Minibinder design against a bacterial restriction endonuclease subunit S

The starting design is a 68-residue minibinder whose first and third helices lie against a largely helical face of a bacterial restriction endonuclease subunit S. All structures and binding effects described here are computed, and none is measured.

Target sequence, possibly one domain of the protein: MEYKKFTALFTDVTKIGTKIPKDEYLTTGKNIIIDQGKDSIAGYTDRQKGIFEEVPVIVFGDHTRIVKYIDKPFFLGADGVKVLKSKEKESNYKYLYYALKAAHIPNTGYNRHFKWLKQINMNYPDLNEQKNIVDILDSLTRIIKVRQKELAFFDKLIKARFVEMFGDPISNKKSLNFKNKLATGLK

Starting binder: DEFIDLALIVYDSYKNKNNRSPEVIKLFDEFFEKMEKDGDDDDDDDDDEEREFFHFLFQFAYEIRKKQ

Co-folded model of the target and the binder:
């Protein structure tokens, strides 16, 4: 198994990006804002000057340890965002995303974590093996999403059928029995 | 938990291709042991469980990468 240091694979290009203050985020707009939060898009801005266009990139949340793959021009959100470009002449950015996301980074609470990335070695096989790994992970991710969607759909269907069979649970004694069933293991 | 169920889905999806490899069997055994010990742990483990699951997925993809 071939390994390369994080610092041999990535350069930090955060300085090139333009940060948007949180109080300026729009709910809709021309350009996306990427921060270190769980949402893939944190908000929008109508600004054009200073947009980061050299995509794809990997975004790392210094405090959250969240890793994002970004393939559209974007603006940076609040503090803690690290924007990473590959140092390799030919790069599979989807592989870099998956490999970084799989890396074990210590959870030290609300602290900066980028320093720990600088110390890690990453699995870095040849580009053909990287493609095979990406193809497998893309397929697995799709299977997992479909299964989670099915579970959410069945949950919605069960709730709707429960109301149809038992009436409004808040307005009568059946509502009390329904809540007891949820508490005791209708999970 | 959710991640144990998802790991079983992964197993079922590939059981005929790679379920006999000692390395793959070991990956599933180690992951299930980790998830069993987290059953009564604090809320900080929710984000850590997701990271452990993805680490498991990556290792699985690495082990089967040559068998496509």
């Amino acid at each position: 198994m071939e390994y390369k240091k994080f610092t041999a694979l990535f350069t930090d290009v955060t300085k090139i990006g333009t940060k948007i203050p949180k109080d300026e985020y729009l709910t809709t707009g021309k350009n996306i804002i990427i921060d270190q939060g769980k949402d893939s898009i944190a908000g929008y801005t109508d600004r054009q000057k200073g947009i980061f266009e050299e995509v794809p990139v990997i975004v790392f949340g210094d405090h959250t340890r969240i890793v994002k793959y970004i393939d559209k021009p974007f603006f940076l959100g609040a503090d803690g965002v690290k924007v990473l470009k590959s140092k390799e002449k030919e790069s599979n950015y989807k592989y870099l995303y998956y490999a970084l996301k799989a890396a074990h980074i210590p959870n030290t609470g609300y602290n900066r974590h980028f320093k720990w990335l600088k110390q890690i070695n990453m699995n870095y096989p040849d580009l053909n093996e990287q493609k095979n790994i990406v193809d497998i992970l893309d397929s697995l991710t799709r299977i997992i999403k479909v299964r989670q969607k099915e579970l959410a759909f069945f949950d919605k269907l069960i709730k709707a059928r429960f109301v149809e069979m038992f009436g409004d649970p808040i307005s009568n004694k059946k509502s009390l029995n329904f809540k007891n069933k949820l508490a005791t293991g209708l999970k | 938990d959710e991640f144990i169920d998802l790991a079983l889905i992964v197993y079922d999806s590939y059981k005929n291709k790679n379920n006999r490899s000692p390395e793959v069997i070991k990956l599933f055994d180690e992951f299930f042991e980790k998830m069993e010990k987290d059953g009564d742990d604090d809320d900080d483990d929710d984000d850590d469980e997701e990271r452990e699951f993805f680490h498991f997925l990556f290792q699985f993809a690495y082990e089967i990468r040559k068998k496509q």

Binder helix 1 rests on target L140, I144 and R147. Helix 3 follows the target's hydrophobic stripe from I133 to I144 and sets its own F58 among target Y95, Y98, A99, A102 and L137. Binder D47 and D48 form salt bridges with target K38 and R65.

Each step mutates the parent sequence, the best design so far, and its mutations carry forward only if it comes out ahead. Mutated positions always belong to the binder.

1. Y to R at position 62 and I to T at position 64 replace a ring lying on target M1, N123 and I133 and a side chain touching target I136. Predicted affinity falls. In a shifted pose, T64 keeps its contact, while R62 forms a salt bridge with target E2 and a hydrogen bond with N123 but leaves M1 and I133. The polar links may not repay the lost hydrophobic packing.

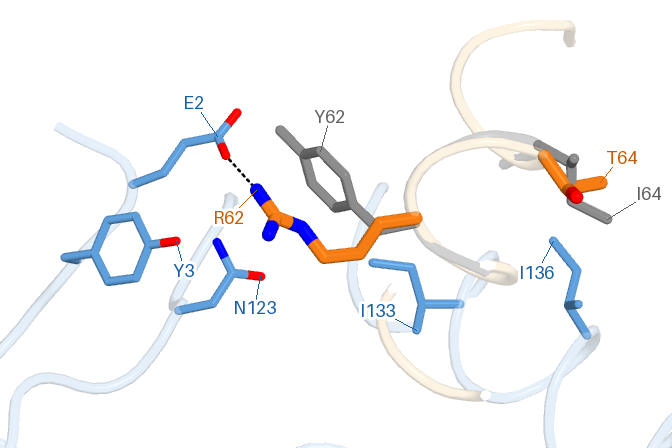
Y to R at position 62 and I to T at position 64 near target E2, N123, I133 and I136, with the old binder laid onto the new pose (old side chains gray, new orange, target blue). These views use one predicted model apiece and draw its polar contacts as dashes; the discussion ignores those that don't recur across predictions.

2. E to K at position 2 alters a hydrogen-bond partner of target Q148, and F to M at position 54 alters a ring on target Y98, K101 and A102. The prediction is about the same. The binder shifts, K2 finds no steady partner, and M54 retains target Y98 and K101. New contacts along helix 1 may offset the losses.

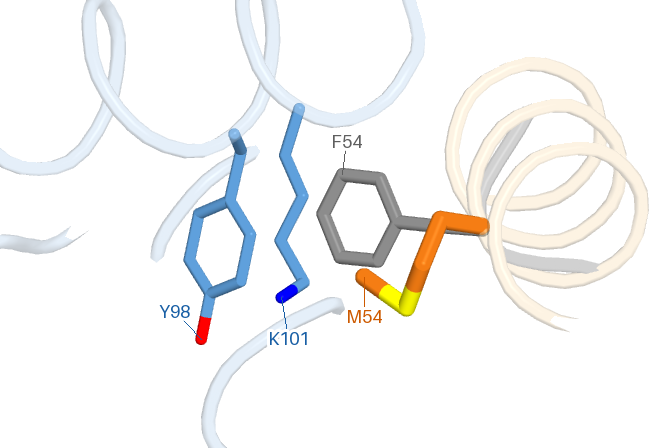
F to M at position 54 beside target Y98 and K101, with the old binder laid onto the new pose.

3. This step combines F to N at position 53, F to M at position 58, F to L at position 60 and A to D at position 61. On the target, the old residues touch I144, the pocket around Y98, L140, and I136 with L137, respectively. The predicted effect is strongly negative. No reliable pose emerges, but removing three rings and putting a charge against a hydrophobic surface could each contribute.

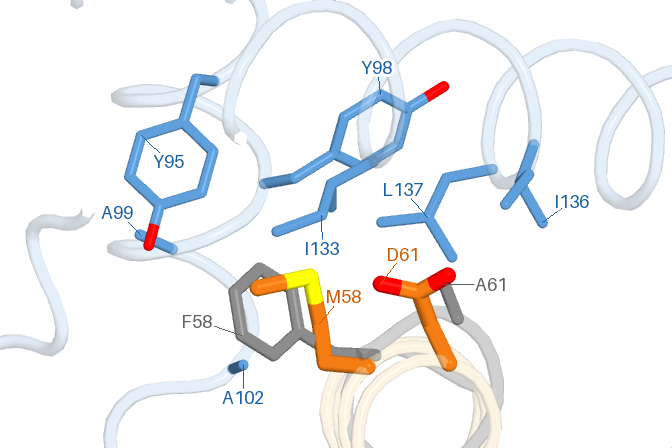
F to M at position 58 and A to D at position 61, with target Y95, Y98, I136 and L137.

4. D to M at position 1 comes with L to K at position 6, Y to F at position 62 and R to K at position 65. D1 has no steady contact, L6 touches target I144, Y62 lies on target M1, N123 and I133, and binder R65 touches target I133 and pairs with E129. The variant comes out ahead in the prediction and becomes the parent sequence. The pose shifts: K6 reaches target Q148 as well as I144, F62 adds target P125, and K65 trades target E129 for N132. A ring without its hydroxyl may suit this patch better, although no mutation is isolated.

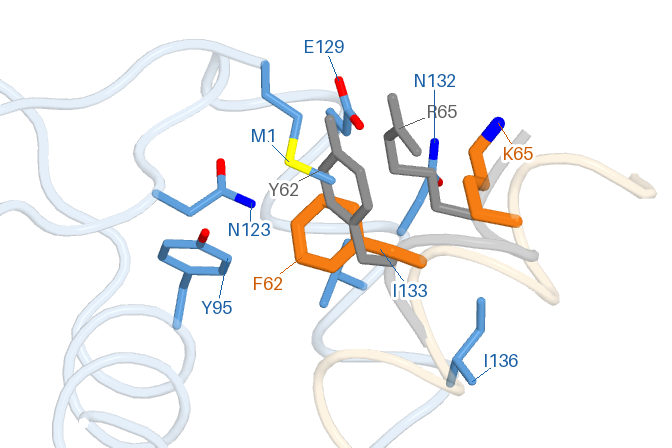
Y to F at position 62 and R to K at position 65, with target M1, N123, E129, N132 and I133.

5. F to N at position 54 and F to L at position 58 replace the rings on target K101 and in the Y98 pocket. Predicted affinity falls sharply. N54 touches target K101 and A102, but L58 keeps only A102, and the binder shifts, pulling K6 and I9 off target I144. Leucine probably underfills the pocket.

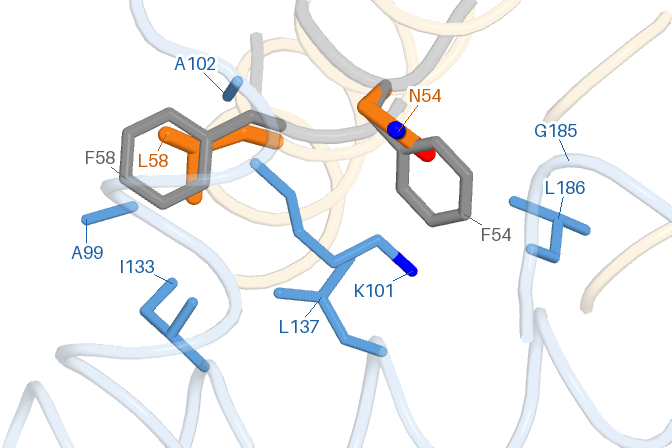
F to L at position 58 and F to N at position 54, with target A99, K101, A102 and L137.

6. D to E at position 41, a loop site without steady contact, accompanies H to N at position 55, where histidine leans on target H104 and hydrogen-bonds to the A102 backbone. The predicted effect is neutral. N55 preserves the backbone bond, which may matter more than the ring.

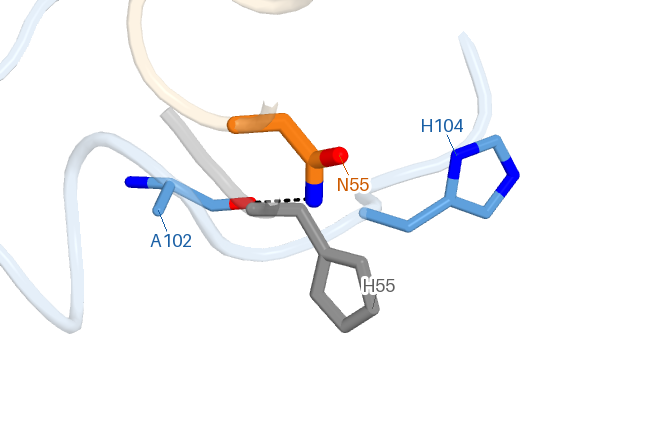
H to N at position 55 beside target A102 and H104.

7. H to I at position 55 replaces the same histidine, and Q to F at position 68 replaces a residue grazing target I136. The design comes out far behind in the prediction. I55 touches target A102 without the hydrogen bond, F68 has no steady partner, and the pose shifts. Isoleucine's side chain cannot hydrogen-bond, a plausible cause given that asparagine is tolerated, though F68 may contribute.

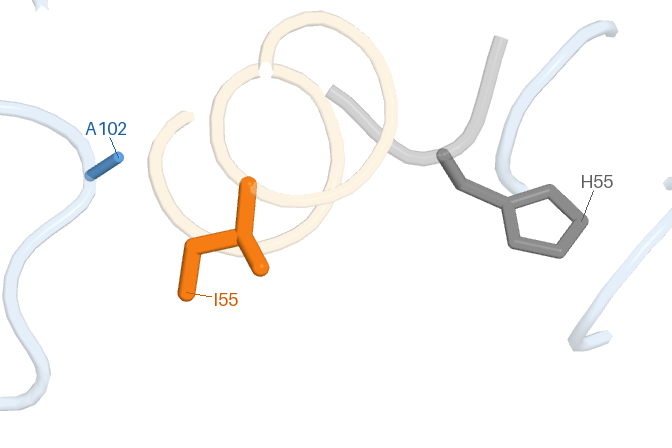
H to I at position 55 beside target A102, with the old binder laid onto the new pose.

8. D to E at position 12 and S to D at position 13 change residues that only brush target R147 and I143, respectively. Predicted affinity rises, and both mutations carry forward. D13 settles against target I143, E12 makes no lasting contact, and binder V10 leaves target L140. Added negative charge near target R147 might help, but the contacts give no clear explanation.

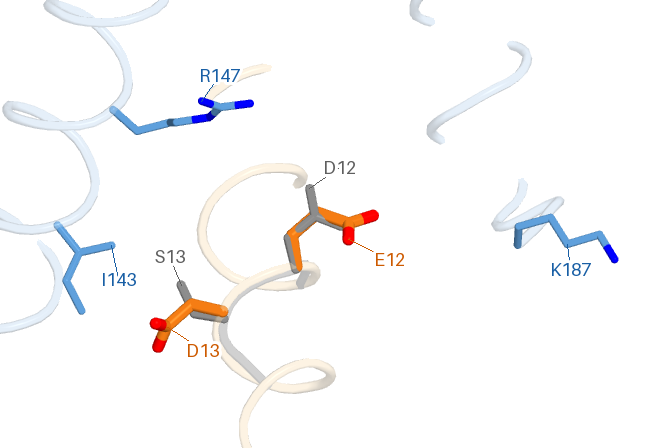
S to D at position 13 and D to E at position 12, with target I143, R147 and K187.

9. The mutations are L to K at position 8, I to L at position 9, D to T at position 46 and F to I at position 53. I9 rests on target I143, I144 and R147, and F53 on I144, while the others lack steady contacts. The predicted effect is strongly negative, and the binder cannot be placed reliably. Reshaping both side chains against target I144 may be responsible.

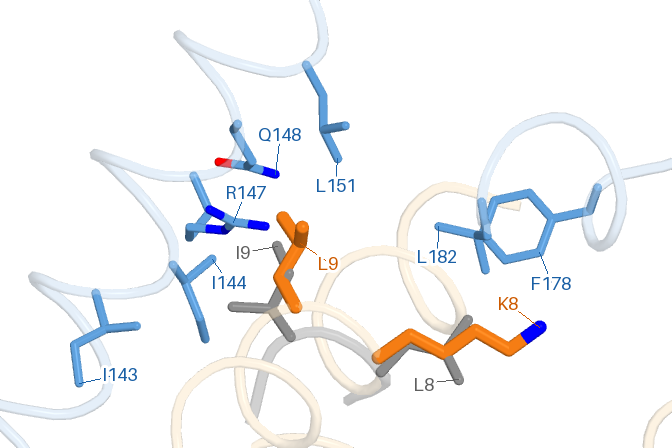
I to L at position 9 and L to K at position 8, with target I143, I144 and R147.

10. D to S at position 5, E to D at position 30 and F to L at position 32 join F to S at position 54. Only F54 has a steady partner, target K101. Predicted affinity holds level. S54 still touches that lysine, suggesting the ring is dispensable. Binder E50 loses its salt bridge to it, while L57 gains target L137 and L140.

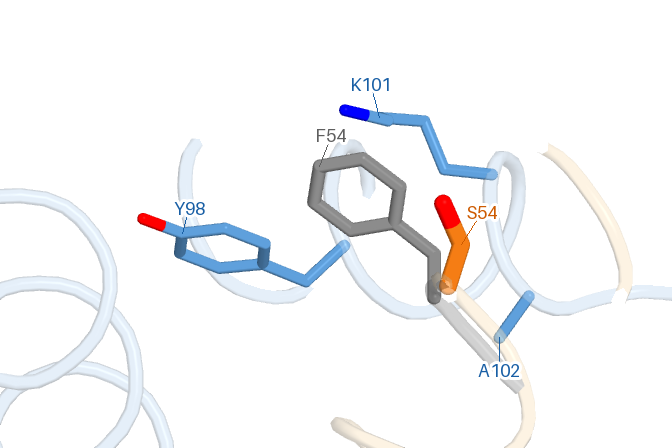
F to S at position 54, with target Y98, K101 and A102.

11. K to D at position 15, which has no regular partner, is paired with D to M at position 47, which now only skims target K38, T64 and R65. The prediction hardly moves. M47 lies against target I66, a contact that apparently adds little.

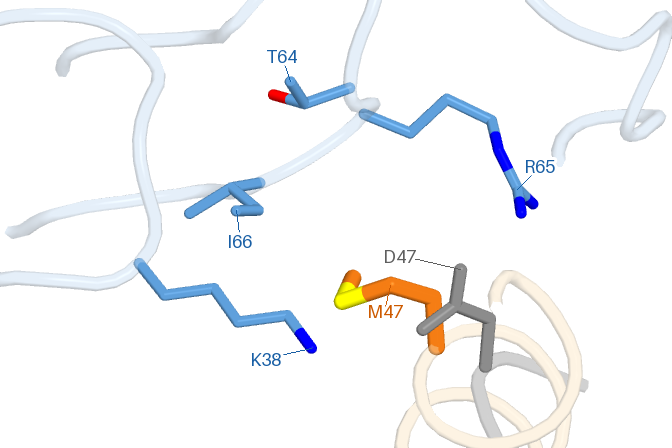
D to M at position 47, with target K38, T64, R65 and I66.

12. I to L at position 9 reshapes the residue on target I143, I144 and R147, alongside K to L at position 15, outside the interface. This variant comes out behind in the prediction. L9 loses target I143, and L15 gains no steady contact. Isoleucine's branching probably fits better, consistent with step 9.

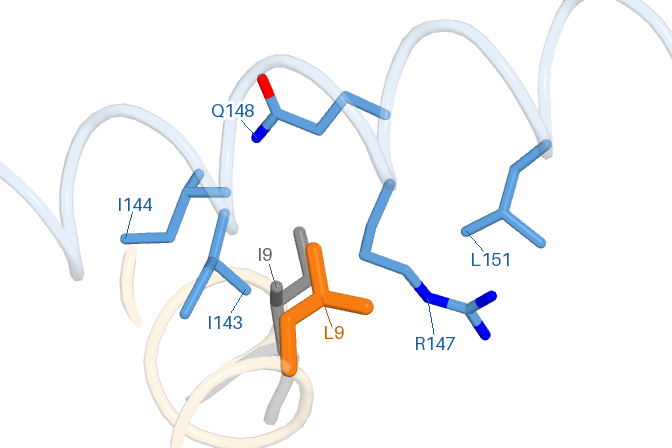
I to L at position 9, with target I143, I144 and R147.

13. D to K at position 38, a helix 2 site without steady contact, comes with H to N at position 55, which touches target A102 and H104. Predicted affinity is essentially unchanged. N55 again bonds to the target A102 backbone, supporting the idea that this bond is what counts.

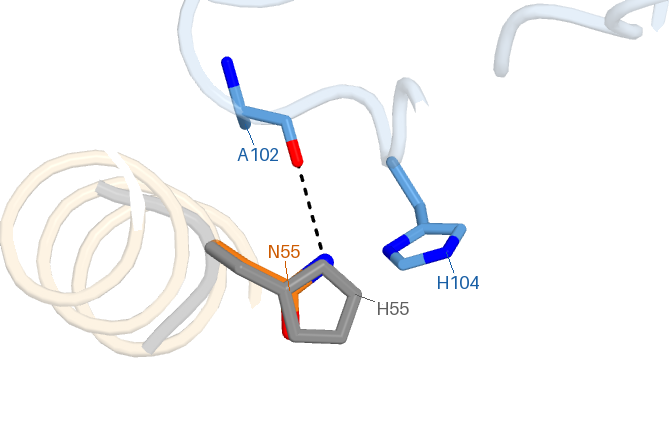
H to N at position 55, with target A102 and H104.

14. E to R at position 12 reverses a charge with no steady partner, and F to L at position 54 replaces the ring on target K101. The predicted effect is negative. L54 keeps that contact and R12 just grazes target G185, so the contacts explain little. Since position 54 tolerates other residues, the charge reversal near target R147 is the likelier cause.

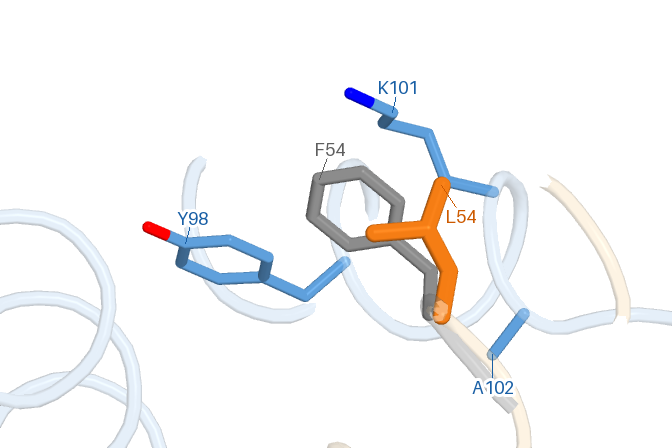
F to L at position 54, with target Y98, K101 and A102.

15. V to L at position 10 and F to N at position 54 change residues touching target I144 and K101, respectively. The predicted effect is positive, and this becomes the parent sequence. L10 spans target L140, I143 and I144, while N54 stays on K101. Binder L57 gains target L137 and L140, and D47 regains its salt bridge as E50 loses its own. The larger leucine plausibly covers the stripe better, though neither mutation is tested alone.

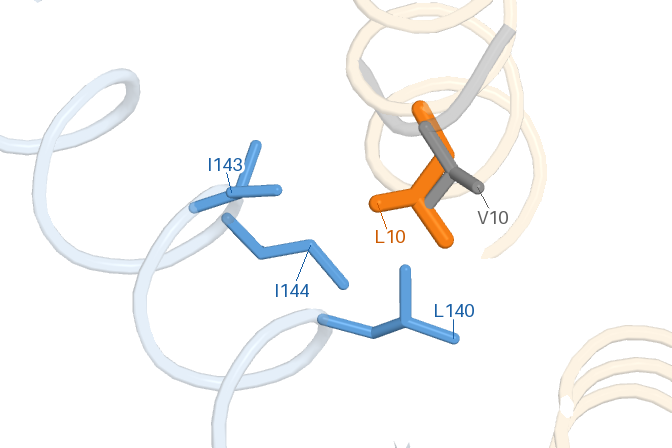
V to L at position 10, with target L140, I143 and I144.

16. N to G at position 18 affects a loop residue without steady contact, and F to L at position 60 replaces a ring on target L140. Predicted affinity falls steeply, leaving no dependable pose to inspect. Step 3 shares the leucine, which hints that the ring matters, but glycine could also loosen the binder's fold.

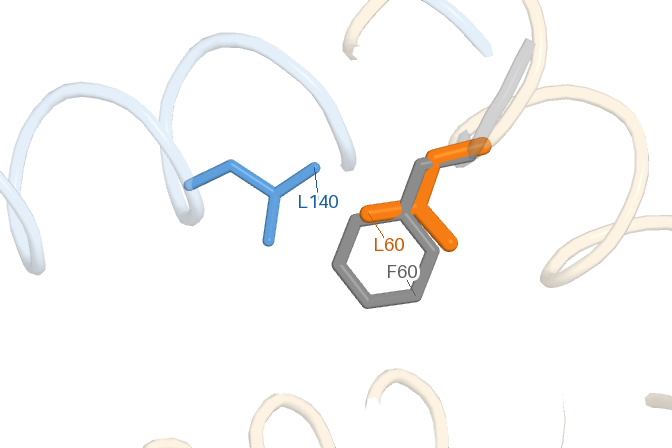
F to L at position 60 beside target L140.

17. D to P at position 45 changes a helix 3 residue with no steady partner, and L to A at position 57 shortens a side chain on target L137 and L140. The design comes out far behind in the prediction. A57 scarcely reaches target L137, and the pose shifts, separating binder L10 from target I143 and binder I64 from target L140. Lost packing and proline's tendency to disrupt helices may both contribute.

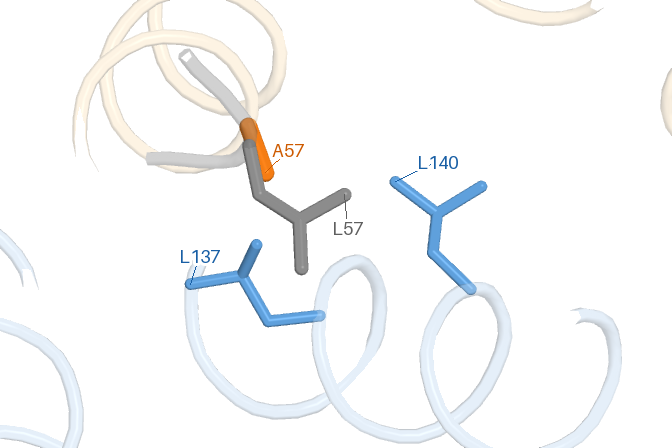
L to A at position 57, with target L137 and L140.

The best design is that of step 15, which also carries the mutations of steps 4 and 8. It comes out far ahead of the start in the prediction, with a confidently modelled interface.

Final binder: MEFIDKALILYEDYKNKNNRSPEVIKLFDEFFEKMEKDGDDDDDDDDDEEREFNHFLFQFAFEIKKKQ

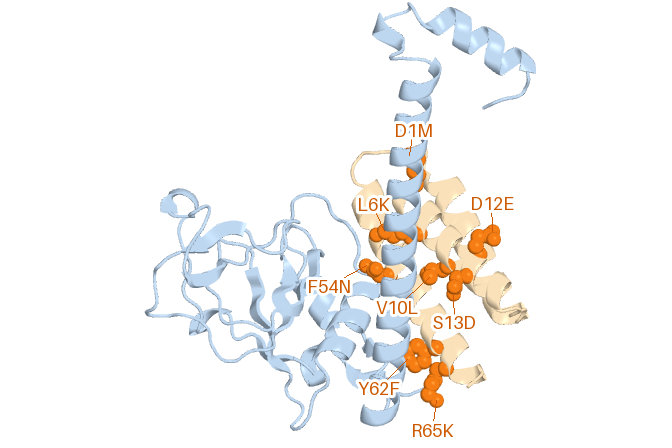
The final complex, with the target pale blue, the binder pale orange and side chains that differ from the start as orange spheres.

The predictions favor broad hydrophobic coverage of the target stripe from I133 to I144. Binder I9 and L10 supply it from helix 1, and F53, L57, F60, A61 and I64 from helix 3. They also favor phenylalanine at position 58, in the target's Y98 pocket, and at position 62, against target N123 and I133. Position 55 appears to need a side chain that can hydrogen-bond to the target A102 backbone, such as histidine or asparagine. At the edges, the favored design has K6, D13 and K65, with D47 and D48 facing target K38 and R65, while position 54 accepts small polar residues.

Designs fare worse in the predictions when they shrink positions 53, 57, 58 or 60, put charge at 61 or 62, or carry leucine at 9, arginine at 12 or isoleucine at 55. Because every step combines mutations, these preferences for single positions remain inferences.